Binder design against a DUF1761 domain-containing protein from Rhodobacterales

Target sequence: MRDPGSPAAGPRPDGRPAGPDRPGAFLNGGFAASFRQDRQEGTVLEYLNVIAAGVAAFAFGAVWYSAMSKPWMAASGVTEEQQKAGGPMPFVIGGVGMVLAAGMMRHIFGMTAIDSAVEGLTAGLGIGAFIVLPWVAMNYAFGQRKGLLTLIDGVNITVGSGLMGAVLMLF

Starting binder sequence: LKDFLDDLADDDPELVIDVLKDAQKIFAKLIDLLIASGKDPEELKEFKKYFQIFSDIFIKSLSDYFENKKNQ

Modelled complex:
């Protein structure tokens, strides 16, 4: 016997019944169809949750950098003319990036006991401040970038990641 | 950390403090929106209270650090 679930030679080792008369039929027909249905509903909610968290973080970024427009230009050296010439690609990268980050954050939270907005907020703040920001700060330091740029971007990273974590736990 | 703070102090310390105050205000508003979403608002209200206390202390301490360095 190759399959341990087959009772062809005798009863199961642990004494449990094999199930109804035709266990393979239940798995192929009724159970598998029910499992796929539940998985589809969970997947839709999962996508909506991740997209909402990513959009929330991206929307905060829009607000933050609108408020920080002048100091950000001074710190980055990017002029208003250069921003106009840059087109929509930075916004596409940012939007896709936030949704990808939210997806990974949701996956990690699923491995934990995190189940409240405060826990999600706190964990998201920690990921931003103690994972993402250190790498950005290192890259900026080697790139000879101004500390003010690291600060402005660091606030976006930390608060955006915190908001992302909180929204993931709202539903 | 000291090298980063000294870089900020040498650049524009008043702007650094203004950036932090703006961040504090906006984050407090975000917490208020999360509270309004309503699932467990009491934990978020408690978090907001301690956030305001600690961020006020942090901003004040940093401002004093910049003032002390300016007077050297």

All structures and binding outcomes here are computed predictions, not measurements.

1. Q: In the starting binder, the first reference, F27 rests against target L121, L125 and V159, and E43 against target V118. What is the predicted binding outcome of F27L with E43G? A: Greatly impaired binding, with no reliable placement on the target. Leucine may underfill this hydrophobic patch, and glycine can loosen a helix, but this step cannot separate the two.

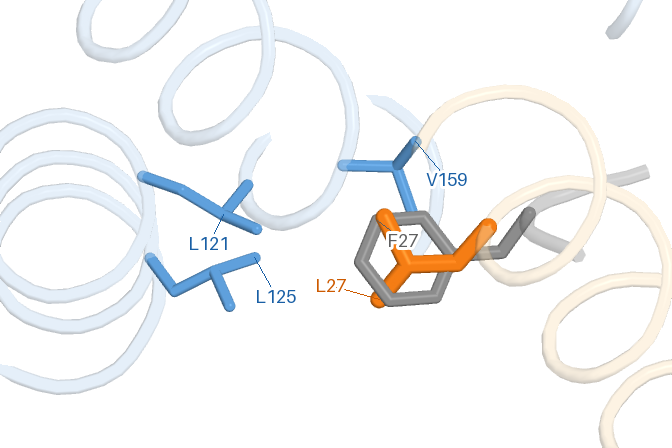
F27L beside target L121, L125 and V159, with the old side chain gray, the new one orange and target residues blue. Only one of the repeated predictions is pictured each time, with dashes for its possible hydrogen bonds; some don't hold up in repeat predictions, and the text doesn't count them.

2. Q: Binder V16 contacts target L151, and D22 contacts target M68. With V16A and D22S, is the binder expected to hold more firmly? A: Yes, and this becomes the reference. Both smaller residues only graze the target, while binder V19 gains target I152 and binder L20 gains target L151. Trimming may let the second helix settle closer.

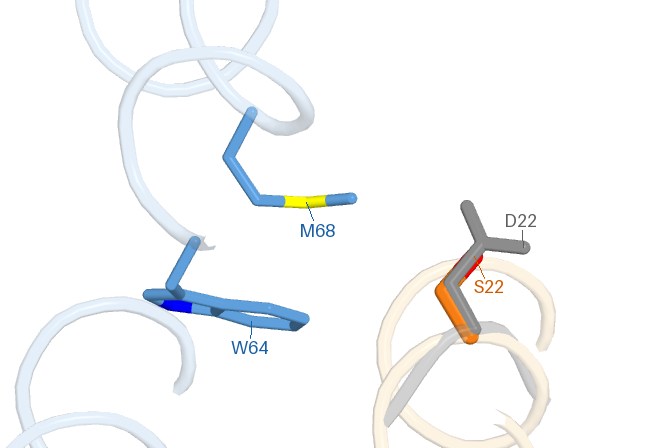
D22S beside target W64 and M68.

3. Q: Binder D7 hydrogen-bonds to the backbone of target G147, and L34 lies against target A166. If D7E and L34F are the only differences from the reference, does predicted binding stay the same? A: No, it falls sharply, leaving no dependable pose. The longer acid may misplace the hydrogen bond, or the ring may crowd the target helix.

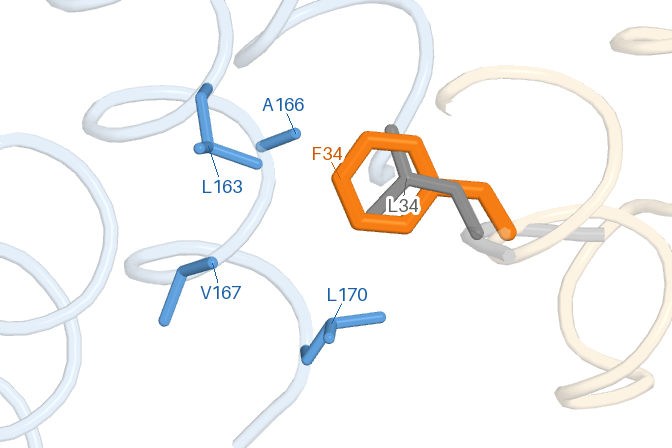
L34F beside target L163, A166, V167 and L170.

4. Q: Binder V19 nestles among target W64, M68, L151 and I152, while L34 meets target A166. How do V19G and L34R affect predicted binding? A: They impair it severely, and the binder's placement becomes uncertain. Glycine probably leaves a hydrophobic hollow empty, while arginine brings charge to a nonpolar surface.

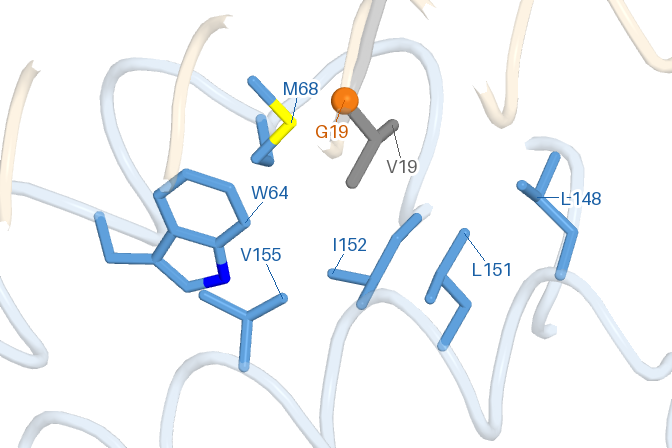
V19G beside target W64, M68, L151 and I152.

5. Q: Binder L15 touches target P71 and L148, and L44 touches target V118. Do L15M and L44F give a firmer modelled hold? A: Yes, and both are carried forward. M15 keeps the same partners, while F44 spans target A117, V118 and L121. The ring's wider hydrophobic coverage is a plausible reason, though neither mutation is tested alone.

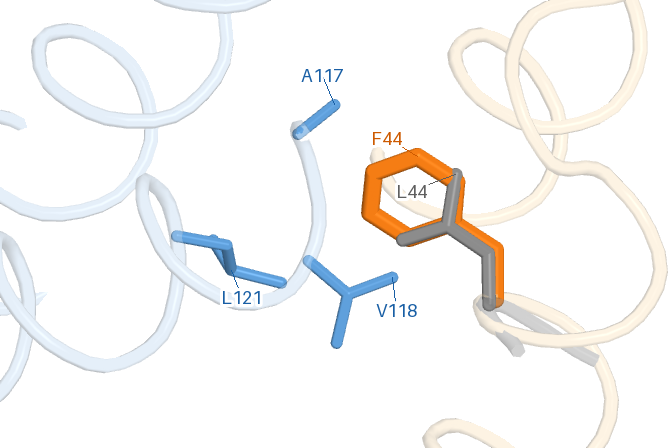
L44F beside target A117, V118 and L121.

6. Q: Binder D11 brushes target K146 and L148, I26 leans on target F60 and W64, and L30 on target F60. Do D11E, I26A and L30I leave predicted binding unchanged? A: No, it increases, making this the reference. E11 lies against target K146 and hydrogen-bonds to the backbone of target G147 and L148, while binder D7 loses its bond. A26 only skims target F60, I30 contacts target F60 and L163, and binder L34 gains target L170. Glutamate's extra reach and the rearranged hydrophobic packing may both contribute.

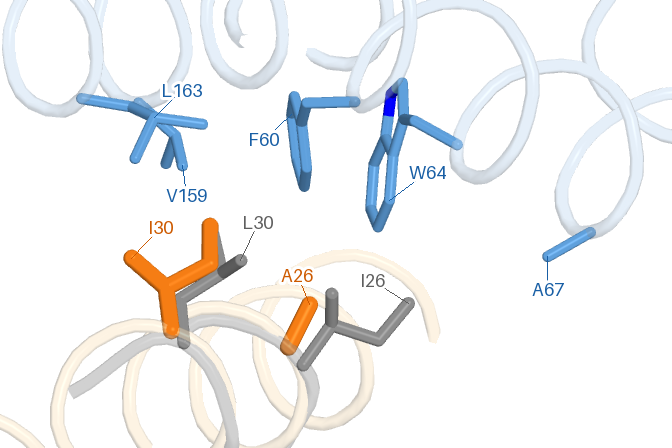
L30I and I26A beside target F60, W64 and L163.

7. Q: Binder L8 sits against target G147 and L148, and I30 against target F60 and L163. What outcome is predicted for L8K with I30A? A: Much weaker binding, without a trustworthy pose. One hydrophobic contact acquires a charge and another shrinks, so both ends of the interface may suffer.

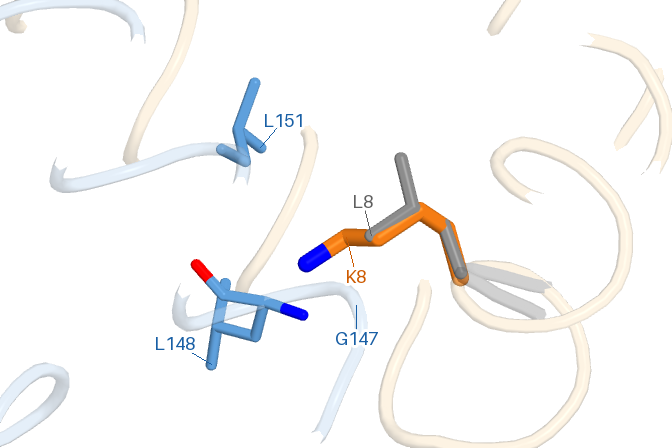
L8K beside target G147, L148 and L151.

8. Q: Binder E11 touches target K146 and bonds to the backbone of target G147 and L148, while L34 covers target A166 and L170. Is a firmer hold expected with E11M and L34E? A: No, a far looser one, with no clear docking position. Methionine cannot replace the carboxylate's hydrogen bonds, and glutamate probably suits the nonpolar patch poorly.

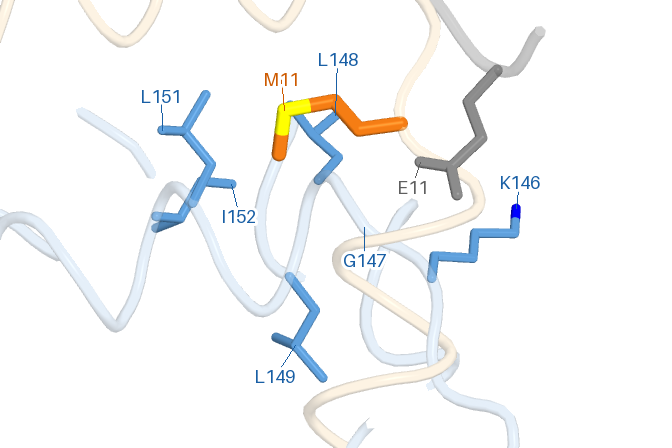
E11M beside target K146, G147 and L148.

9. Q: Binder A23 fits against target W64 and V155, and F47 against target L121. With A23P and F47Y, does computed binding remain the same? A: No, it drops steeply, and no convincing complex forms. Proline may kink the main binding helix, and tyrosine's hydroxyl may lack a partner among nonpolar side chains.

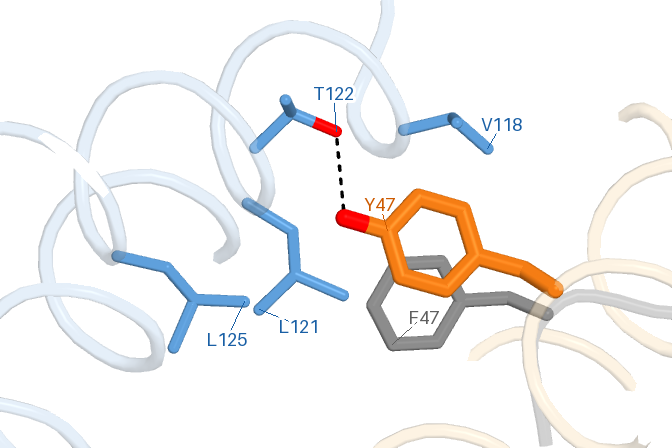
F47Y beside target V118, L121, T122 and L125.

10. Q: Binder F27 contacts target L121, L125 and V159, and F44 contacts target A117, V118 and L121. What do F27H and F44Y do to predicted binding? A: They weaken it greatly, leaving the pose unresolved. Both keep a ring but add polarity, which suggests that ring shape alone does not satisfy this greasy surface.

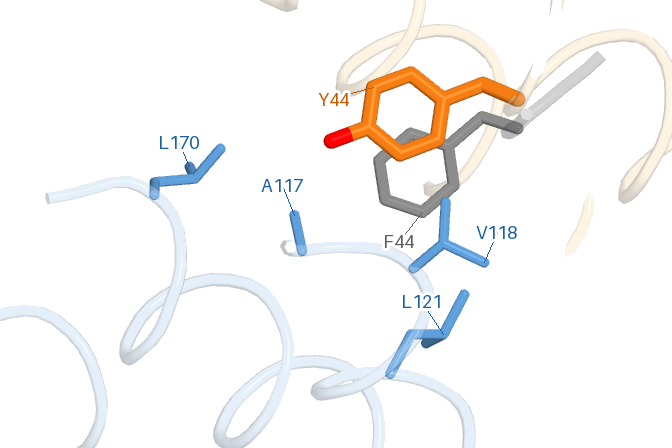
F44Y beside target A117, V118 and L121.

11. Q: Binder M15 rests on target P71 and L148, and L34 on target A166 and L170. Do M15D and L34K tighten the modelled grip? A: No, it is far weaker, with no reliable placement. Both put charges at hydrophobic contacts, where shedding water is probably costly.

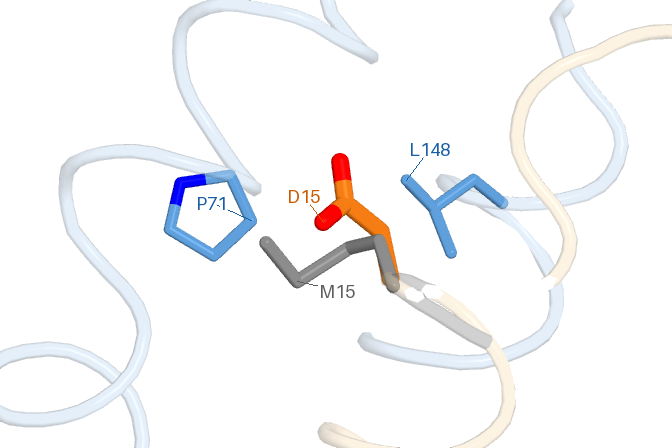
M15D beside target P71 and L148.

12. Q: Binder D7 now has no stable target contact, and V19 touches target W64, M68, L151 and I152. If D7Q and V19I are the only changes, is predicted binding the same? A: No, it rises, and the pair joins the reference. Q7 hydrogen-bonds to the backbone of target R145 and touches target G147. I19 keeps valine's partners, while binder L20 slips away from target L151. The amide can donate a hydrogen bond, unlike a carboxylate, and isoleucine may fill the hollow better; either could help.

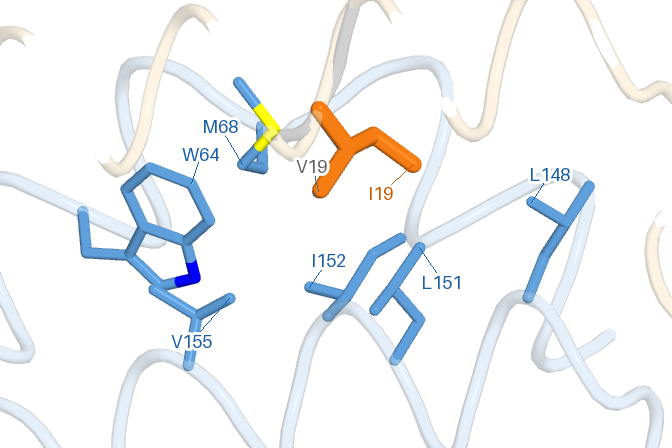
V19I beside target W64, M68, L151 and I152.

13. Q: Binder E11 contacts target K146 and the backbone of target G147 and L148, whereas L20 only grazes target L151. What is the expected outcome of E11P with L20H? A: Greatly impaired binding and an uncertain pose. Proline gives up the hydrogen bonds and may distort the first helix, although histidine's share of the loss is unknown.

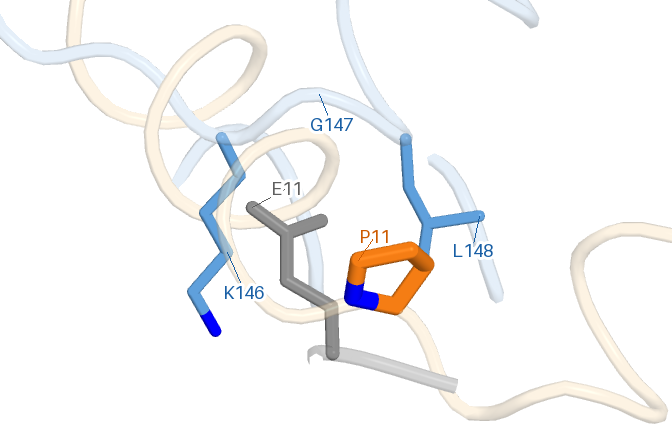
E11P beside target K146, G147 and L148.

14. Q: Binder L8 meets target G147 and L148, F27 meets target L121, L125 and V159, and L34 meets target A166 and L170. With L8R, F27M and L34V, is the predicted hold firmer? A: No, it is much looser, and no dependable pose emerges. Arginine adds charge, while the other two remain nonpolar but may fit less well.

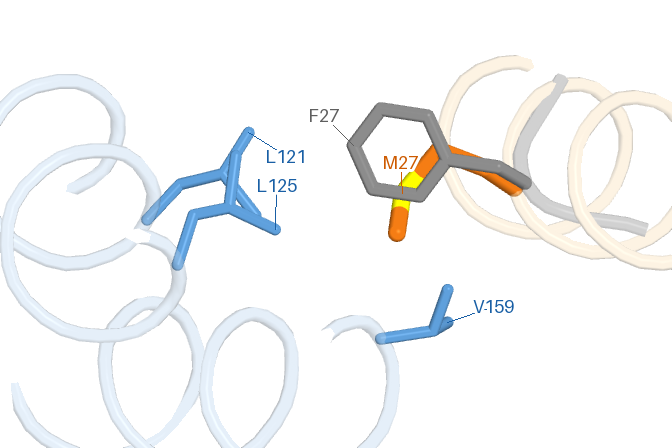
F27M beside target L121, L125 and V159.

15. Q: Binder P41 has no lasting target contact, and E43 rests on target V118. Do P41A and E43G leave modelled binding as it is? A: Yes, roughly, so the reference stays. A41 remains out of contact, and G43 only brushes target V118. Binder D40 gains contact and a backbone hydrogen bond with target A117, and binder F47 reaches target L125, perhaps compensating. Tolerance of E43G here points to F27L as the likelier problem in step 1, though the surrounding sequence differs.

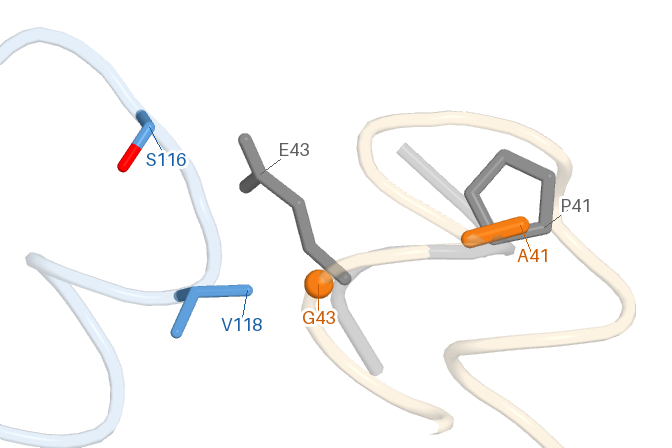
E43G and P41A near target S116 and V118.

16. Q: Binder Q7 bonds to the backbone of target R145 and touches target G147, while L20 skims target L151. How is binding predicted to respond to Q7G and L20Y? A: It is greatly impaired. Neither new residue keeps a steady target contact, although binder A26 gains contact with target F60. Losing the hydrogen bond and loosening the first helix may matter, but the contacts do not fully explain so large a drop.

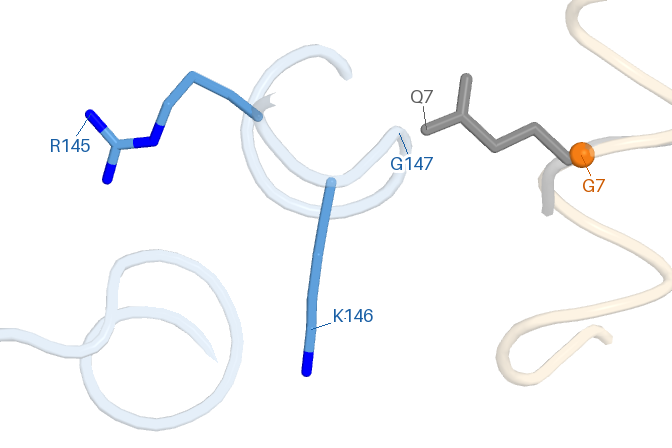
Q7G beside target R145, K146 and G147.

The best design is the reference from step 12, carrying D7Q, D11E, L15M, V16A, V19I, D22S, I26A, L30I and L44F. It has a confidently modelled interface and is predicted to bind far better than the start.

Final binder sequence: LKDFLDQLADEDPEMAIDILKSAQKAFAKIIDLLIASGKDPEEFKEFKKYFQIFSDIFIKSLSDYFENKKNQ

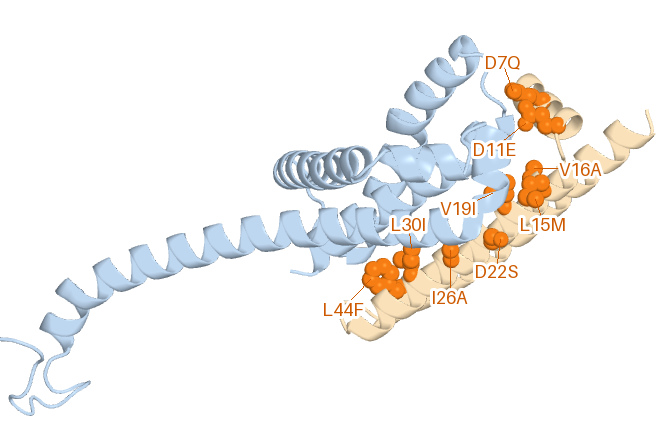
The final complex, with the target pale blue, the binder pale orange and side chains that differ from the start as orange spheres.

The predictions favor a mostly hydrophobic binding face with a polar anchor at one end. In the first helix, binder Q7 and E11 hydrogen-bond to the target backbone at R145, G147 and L148, flanked by nonpolar binder F4 and L8. The second helix carries much of the interface: M15 on target P71 and L148, I19 among target W64, M68, L151 and I152, small A23 against target W64 and V155, F27 on target L121, L125 and V159, I30 on target F60 and L163, and L34 on target A166 and L170. In the third helix, binder F44 and F47 cover the patch around target L121. Small side chains are accommodated at binder positions 16, 22 and 26, and positions 41 and 43 appear tolerant.

The predictions disfavor charged or polar groups at the hydrophobic contacts, shrinking binder positions 19 or 30, replacing F27 or L34, putting proline within the binding helices, and removing the hydrogen-bonding side chains at 7 and 11. Every step combines mutations, so these preferences for individual positions remain inferences.